The target was a nucleotidyltransferase family protein from Zavarzinia, or possibly one domain of it. The site spanned its N-terminal segment, neighbouring helices and a short strand, and the binder was a 121-residue nanobody. All structures and binding effects here were computed, not measured.

Target sequence: MTAYRPQYLEALALIARAASATVKAGGAAPILVGGAAVEFFTGGAITSGDFDLWTGADDLIRRNLLAVGFKDEDRQGRLVRGFYHPDLDMGVELVSGHLFDGRCDRARLVLARIGKDTIHLAPIEDLIADRMGQYNSSPQKVPAMLEQAAVLYLLADGLDDAYLHRRIHEDTAGDFGLPDLKDAAQELASKHERSRRHD

Starting nanobody: EVQLVESGGGLVQAGGSLRLSCAASGRTFSLSFVGWFRQAPGKERTFVARITLNNDFTYYADSVKGRFTISRDNAKNTVYLQMNSLKPEDTAIYYCAAIPDSSPVGRYDYWGQGTQVTVSS

The predicted pose of the binder on its target:
Amino acid sequence: MTAYRPQYLEALALIARAASATVKAGGAAPILVGGAAVEFFTGGAITSGDFDLWTGADDLIRRNLLAVGFKDEDRQGRLVRGFYHPDLDMGVELVSGHLFDGRCDRARLVLARIGKDTIHLAPIEDLIADRMGQYNSSPQKVPAMLEQAAVLYLLADGLDDAYLHRRIHEDTAGDFGLPDLKDAAQELASKHERSRRHD
Amino acid sequence: EVQLVESGGGLVQAGGSLRLSCAASGRTFSLSFVGWFRQAPGKERTFVARITLNNDFTYYADSVKGRFTISRDNAKNTVYLQMNSLKPEDTAIYYCAAIPDSSPVGRYDYWGQGTQVTVSS
Repeated sequence: MTAYRPQYLEALALIARAASATVKAGGAAPILVGGAAVEFFTGGAITSGDFDLWTGADDLIRRNLLAVGFKDEDRQGRLVRGFYHPDLDMGVELVSGHLFDGRCDRARLVLARIGKDTIHLAPIEDLIADRMGQYNSSPQKVPAMLEQAAVLYLLADGLDDAYLHRRIHEDTAGDFGLPDLKDAAQELASKHERSRRHD
Repeated sequence: EVQLVESGGGLVQAGGSLRLSCAASGRTFSLSFVGWFRQAPGKERTFVARITLNNDFTYYADSVKGRFTISRDNAKNTVYLQMNSLKPEDTAIYYCAAIPDSSPVGRYDYWGQGTQVTVSS
């Protein structure tokens, strides 16, 4: 798949509208993180479940999500910080606390334009580090997280290698760094190159 | 296969504007993204901006946001980079690149030859 799923596009547009309205009213800018941010940067090549939206405990973003058709995800007493859109079957989870445990350099936030609205996203370096952290901490060592980090690395432009290395090291408790990411990316690129050469 | 050709580069004074064009030819219906990159002498190539061809979603490197705008003309298979409030630090060879639909890893497989932008003063 080389294009975004229709329900992802519609949900993203509504979330960007809610985020833009929040900023316009003087609220802190919500930041898209997690798998939905990975989906954005990869153009839908990697799909996600719900949208993870970092914010403080800000009633304004909650009200703006409701205003664009999301509803509280408290069906059967499940998540108290979650929302869903019944027509799109897409959810939003509000994430609180320090962004990436306070390790994210906020000057590196990405600003995306979604139609006439905007939304902030986590820096690609921080998304990579988070994916590698999840890979490292998972008892099962699910390969998908490392592959997502590798795809982001191959897609991205001239990332800040020193910053990226530090963030990976921090998020993996020192077990990995940029060389490990480069090895994963090289392996993925080699598989892709072999496939294309035999067309 | 796709060929990309950049144009519109040149010499401009700081504070000025330029519009770059990236004309795509060949199997252009198989492209997902077009991006602009730049490379200053002796430095690594860096990302500038990207547009998603299906829905015109855009995003920008921090160093150019608010000053540069990526856009496209569907009928002409052309992507533009409008560069305003240019600074000497924007001096570089600017490349357009494209990610095809078939790319399983989201890699920029097609690259143009580049166009020089020089910002004086």

Numbering is sequential along each chain, with no antibody scheme applied. Each trial was compared with the reference, meaning the best design up to that point.

## Trial 1: Thr52Phe

Introduced into the starting design, Thr52Phe produced a large loss in predicted binding. The CDR2 threonine had packed against target Tyr4, and the variant could not be placed confidently on the target. An aromatic ring may simply have been too bulky here.

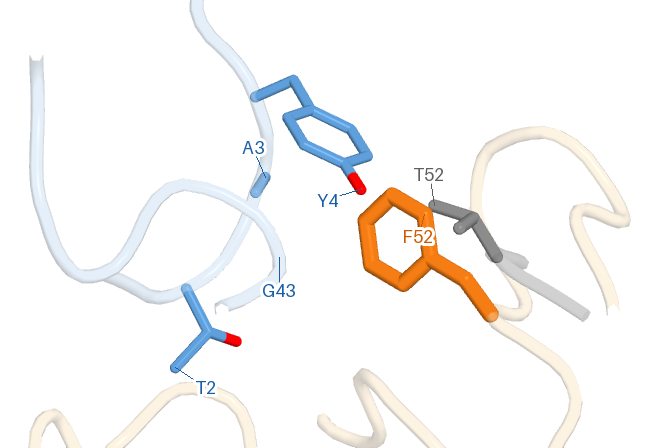
Thr52Phe near target Thr2, Tyr4 and Gly43, with the old side chain gray, the new one orange and target residues blue. Dashes in these pictures mark polar contacts in a single prediction; a bond that most other predictions lack is treated as absent in the text.

## Trial 2: Tyr59Phe

For Tyr59Phe, the predicted call was far worse. This CDR2 tyrosine had rested on target Phe40, Phe41, Val110 and Ala112, and without its hydroxyl no reliable pose emerged. Phenylalanine would seem to suit such a hydrophobic patch, so the contacts did not explain the result.

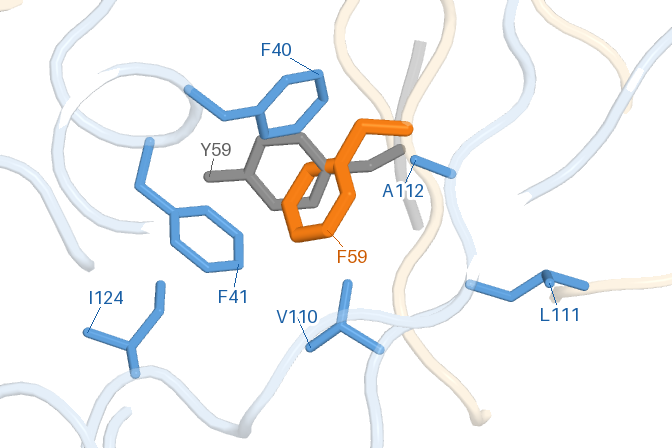
Tyr59Phe with target Phe40, Phe41, Val110 and Ala112.

## Trial 3: Asn54Phe

The Asn54Phe variant was predicted to bind far more weakly than the reference. Asn54 in CDR2 had made no consistent target contact, yet replacing it left the pose uncertain. Perhaps asparagine supported the loop's shape, or the ring had no room.

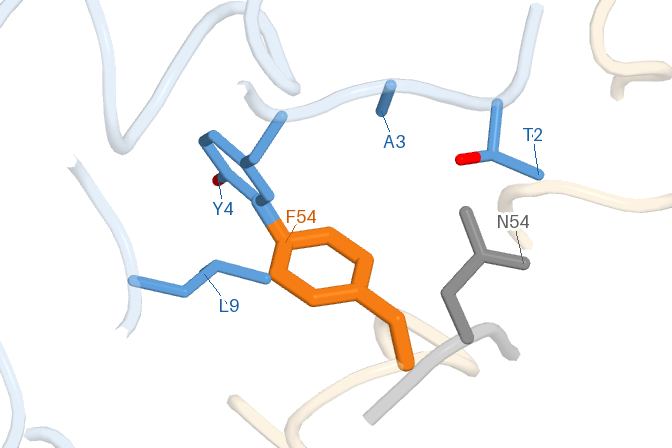
Asn54Phe with target Thr2, Ala3, Tyr4 and Leu9.

## Trial 4: Thr52Val

With Thr52Val, the computed verdict on binding was severe impairment. Where threonine had touched target Tyr4, valine gave no dependable pose. The two are nearly the same size, so bulk could not explain both failures at this position. The hydroxyl, missing from valine and phenylalanine alike, may have mattered.

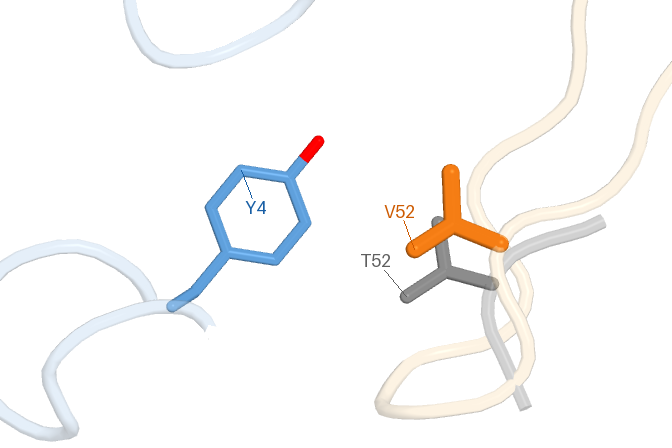
Thr52Val beside target Tyr4.

## Trial 5: Phe33Asn and Asp101Leu

Introduced together, Phe33Asn and Asp101Leu caused a large predicted loss in binding. Phe33 in CDR1 had packed on target Gly43, while Asp101 in CDR3 had only grazed target Thr2. The variant had no convincing pose. Losing the ring's packing or the acid's polarity could have been responsible, but neither was tested alone.

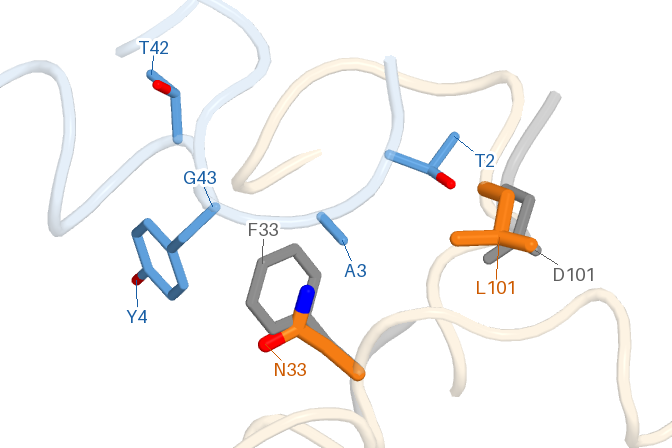
Phe33Asn and Asp101Leu laid onto the earlier pose, with target Thr2, Tyr4, Thr42 and Gly43.

## Trial 6: Pro104Asp

For Pro104Asp, the predicted call was no real difference. The aspartate kept this CDR3 position's packing on target His192 and added a hydrogen bond to the backbone of target Met1. Elsewhere, binder Arg50 gained a salt bridge to target Asp157. Additional contacts did not amount to a better design, and proline stayed.

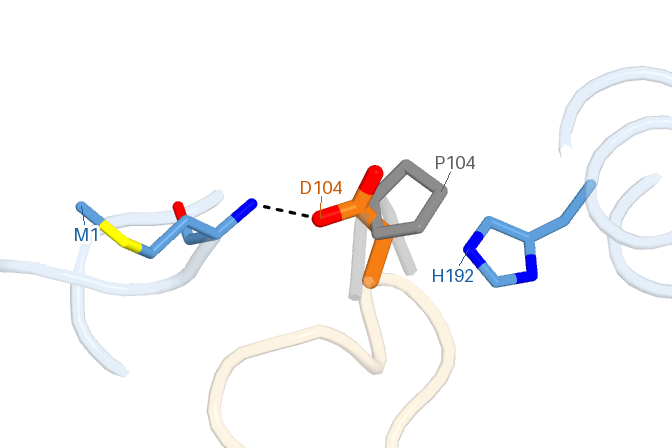
Pro104Asp with target Met1 and His192.

## Trial 7: Asn55Asp

The Asn55Asp variant had weaker predicted binding than the reference. Asn55 in CDR2 had lightly brushed target Tyr4 and Leu9, and the aspartate version could not be positioned with confidence. A full negative charge was probably unwelcome beside these largely nonpolar side chains.

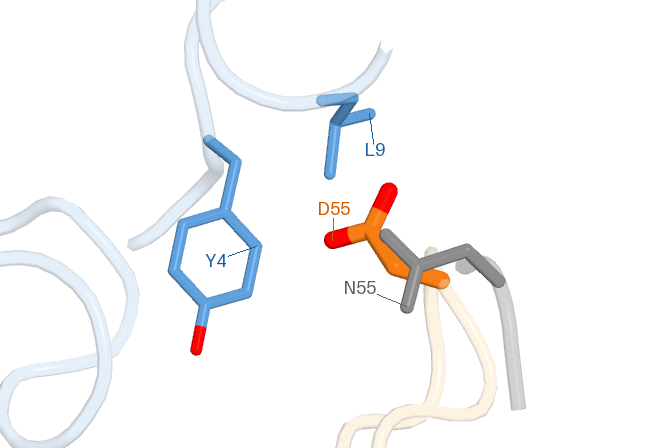
Asn55Asp with target Tyr4 and Leu9.

## Trial 8: Ser32Thr and Thr58Asp

With Ser32Thr and Thr58Asp, the verdict for predicted binding was improvement. In CDR1, Ser32 had hydrogen-bonded to the backbone of target Thr2, whereas threonine packed against that residue. In CDR2, Asp58 kept the backbone-to-backbone hydrogen bond with target Arg113 and added packing and a salt bridge to it.

An acid facing an arginine was an appealing explanation, but the edits arrived together and neither could claim the gain. Both were carried into the new reference.

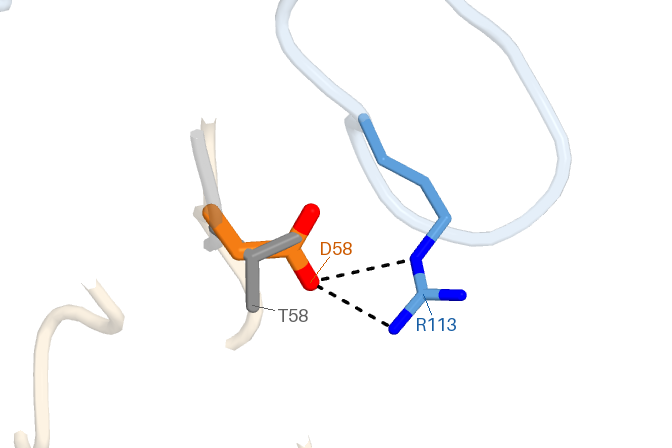
Thr58Asp beside target Arg113.

## Trial 9: Thr32Asp

Introduced into the new reference, Thr32Asp lowered predicted binding. Threonine had packed on target Thr2, and aspartate left no trustworthy pose. Serine and threonine had both been accommodated here, suggesting that a small neutral side chain suited the spot better than a charged one.

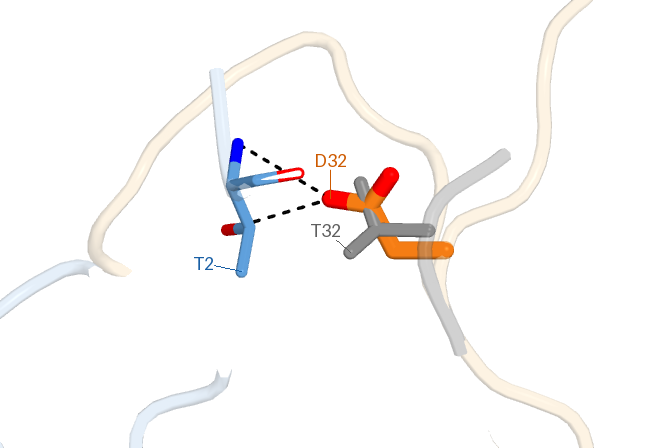
Thr32Asp beside target Thr2.

## Trial 10: Asn55Asp and Phe57Tyr

For Asn55Asp with Phe57Tyr, the predicted call was far worse, and the pose was unresolved. Asn55 had been packing on target Tyr4 and Leu9, and its CDR2 neighbour Phe57 had nestled among target Tyr4, Leu9, Leu12, Phe40 and Ile114. A hydroxyl might be costly in that hydrophobic pocket, but Asn55Asp had already hurt alone, so the tyrosine's share was unknown.

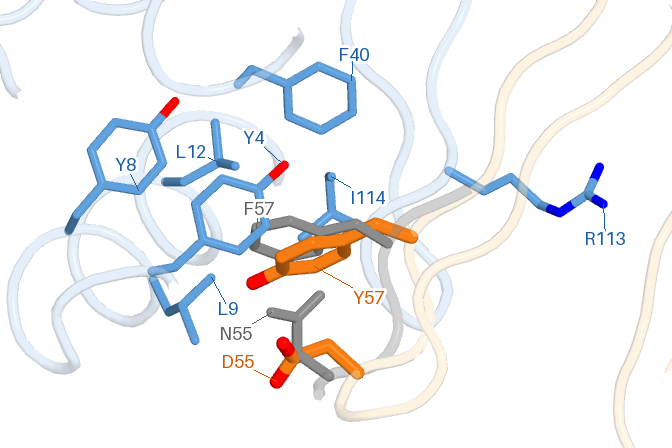
Phe57Tyr and Asn55Asp with target Tyr4, Leu9, Leu12, Phe40 and Ile114.

## Trial 11: Tyr59Phe

Tested on the updated reference, the Tyr59Phe variant was again predicted to bind far more weakly. Tyrosine had still covered target Phe40, Phe41, Val110 and Ala112, and phenylalanine again yielded no credible pose. The same result in a second background pointed to the hydroxyl, although its role remained unexplained.

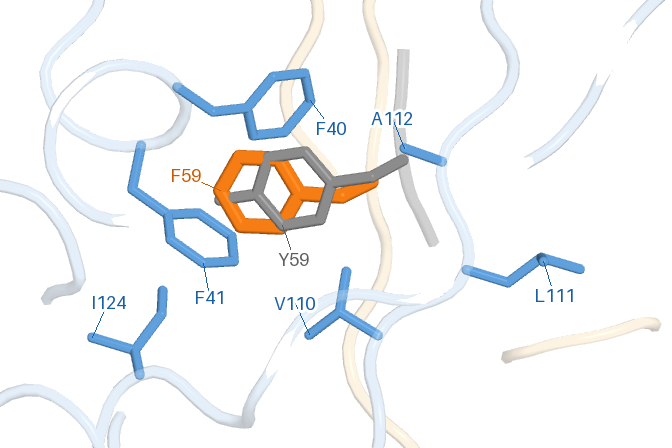
Tyr59Phe with target Phe40, Phe41, Val110, Ala112 and Ile124.

## Trial 12: Gly106Ala

With Gly106Ala, the computed verdict on binding was improvement. The CDR3 glycine had barely reached target Leu154 and Leu155, whereas alanine packed on target Thr42. Binder Asp101 and Ser103 also gained hydrogen bonds from their backbones to target Thr2, while binder Thr52 lost its contact with target Tyr4.

The methyl group may have filled a small gap and, by restricting the backbone, settled the loop against the target's N-terminus. Ala106 joined the reference.

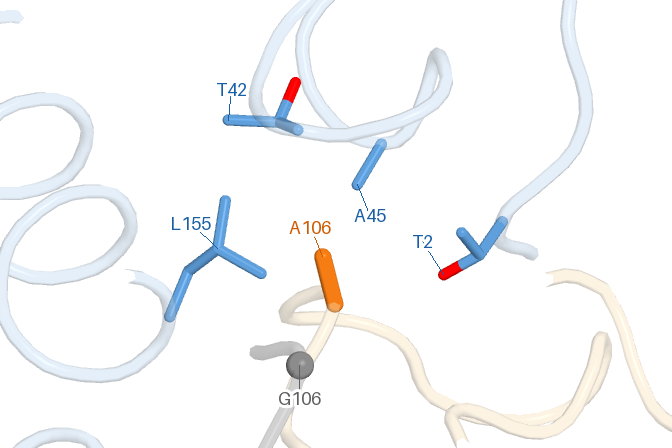
Gly106Ala with target Thr2, Thr42, Ala45 and Leu155.

## Trial 13: Ser103Asn

Introduced into this reference, Ser103Asn produced a loss in predicted binding. The CDR3 serine's backbone had hydrogen-bonded to target Thr2, but asparagine bonded to target His192 instead. Binder Phe33 also lost its packing on target Thr2, and framework Arg45 its salt bridge to target Asp157. The larger side chain seemed to trade away a useful hold on the N-terminus.

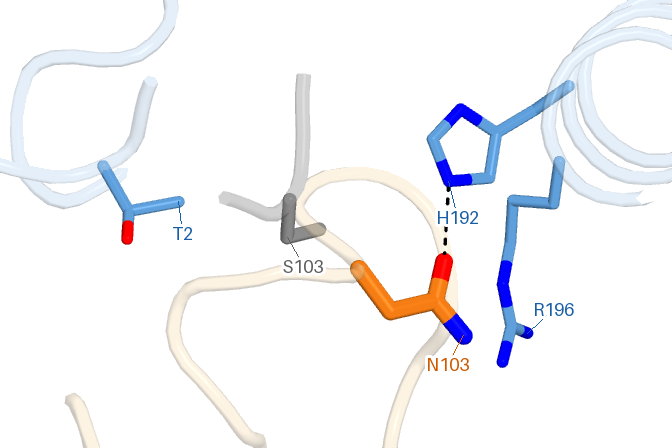
Ser103Asn with target Thr2, His192 and Arg196.

## Trial 14: Asp58Asn and Asp109Gly

For Asp58Asn with Asp109Gly, the predicted call was worse. Asn58 retained the backbone hydrogen bond to target Arg113 but no longer packed on it. In CDR3, Gly109 made no lasting contact where aspartate had formed a salt bridge with target Arg196, and the pose shifted. Both edits removed an acid near a target arginine, a plausible cost that could not be divided between them.

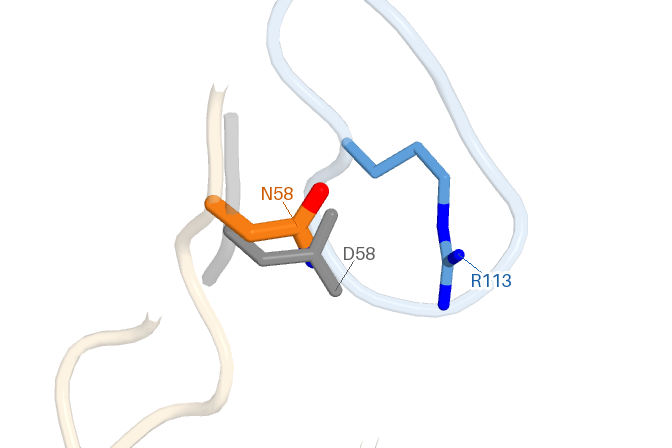
Asp58Asn beside target Arg113.

## Trial 15: Tyr108Glu

Predicted binding of the Tyr108Glu variant was far weaker than that of the reference. The CDR3 tyrosine had packed on target Leu155, while glutamate found no steady partner. Binder Phe33 also came away from target Thr2 and Tyr4, and new contacts elsewhere did not compensate. A flexible, charged side chain was probably a poor replacement for a ring lying against leucine.

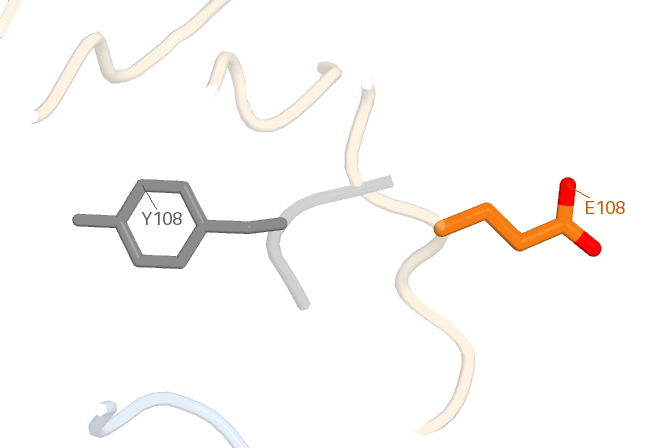
Tyr108Glu, with the old binder laid onto the new pose and no target residue close enough to draw.

## Trial 16: Arg50Phe

With Arg50Phe, the verdict for predicted binding was severe impairment. Arg50 in CDR2 had hydrogen-bonded to target Tyr4 and to the backbone of target Phe40 and Phe41. Phenylalanine cannot donate such bonds, which likely explained why no confident placement was found. Though both phenylalanines have hydrophobic side chains, their backbone offered polar partners.

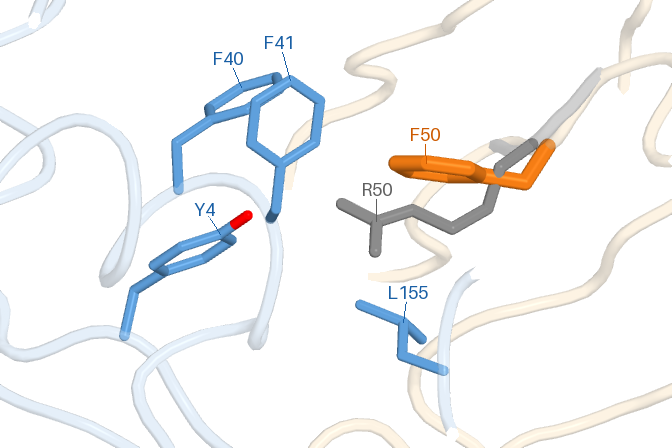
Arg50Phe laid onto the earlier pose, with target Tyr4, Phe40, Phe41 and Leu155.

## Trial 17: Val105Ile

Introduced into the reference, Val105Ile produced a large gain in predicted binding. At this CDR3 position, isoleucine packed on the same target residues as valine: Val151, Leu188 and His192. Its extra carbon presumably filled the space between the helices more snugly.

Binder Arg107 and Asp109 also gained contacts with target His192, and binder Thr32 packed on target Thr2. Binder Phe33 lost its contact with that threonine, and binder Arg50 its bond to target Tyr4. Ile105 was carried forward.

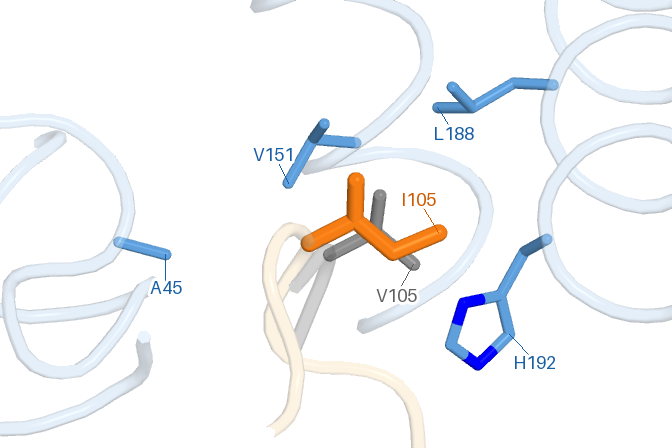
Val105Ile with target Ala45, Val151, Leu188 and His192.

## Trial 18: Thr32Ser and Ser103Asn

For Thr32Ser with Ser103Asn, the predicted call was far worse. Ser32 still packed on target Thr2 but lacked the threonine's hydrogen bond to its backbone. Asn103 packed on target His192, giving up the serine's backbone bonds to target Met1 and Thr2. Both edits thus appeared to loosen the hold on the N-terminus. Ser103Asn had hurt alone earlier, but the contribution of Thr32Ser was not isolated.

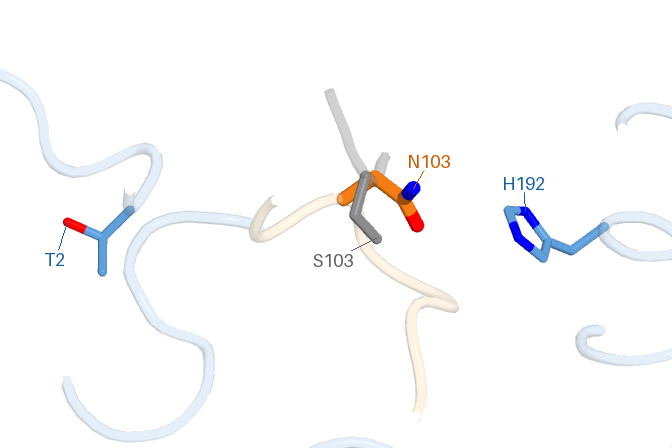
Ser103Asn with target Thr2 and His192.

## The final design

The best design was the one from trial 17, carrying Ser32Thr, Thr58Asp, Val105Ile and Gly106Ala. It was predicted to bind far better than the start, with a confidently modelled interface.

Final nanobody: EVQLVESGGGLVQAGGSLRLSCAASGRTFSLTFVGWFRQAPGKERTFVARITLNNDFDYYADSVKGRFTISRDNAKNTVYLQMNSLKPEDTAIYYCAAIPDSSPIARYDYWGQGTQVTVSS

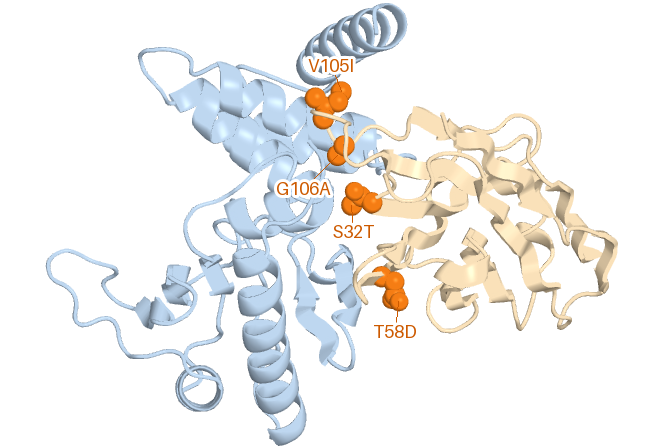
The final complex, with the target pale blue, the binder pale orange and side chains that differ from the start as orange spheres.

## What this target wants from a binder

The predictions favored an aromatic core in CDR2, with binder Phe57 in the pocket around target Leu9, Leu12 and Ile114, and binder Tyr59, hydroxyl included, over target Phe40 and Phe41. Binder Arg50 supplied hydrogen bonds to the backbone of those phenylalanines.

In CDR3, they favored close hydrophobic fit: binder Ile105 against target Val151, Leu188 and His192, binder Ala106 against target Thr42, and binder Tyr108 against target Leu155. Small neutral residues, binder Thr32 and Ser103, held the target's N-terminus. Acids at binder positions 58 and 109 complemented target Arg113 and Arg196, and framework Arg45 paired with target Asp157, though none of these pairings was tested alone.

The predictions disfavored acids at binder positions 32, 55 and 108, phenylalanine at 50, 54 and 59, asparagine at 103, and either hydrophobic replacement of Thr52. The favored edits were modest in size, and even residues with little visible contact could be costly to change.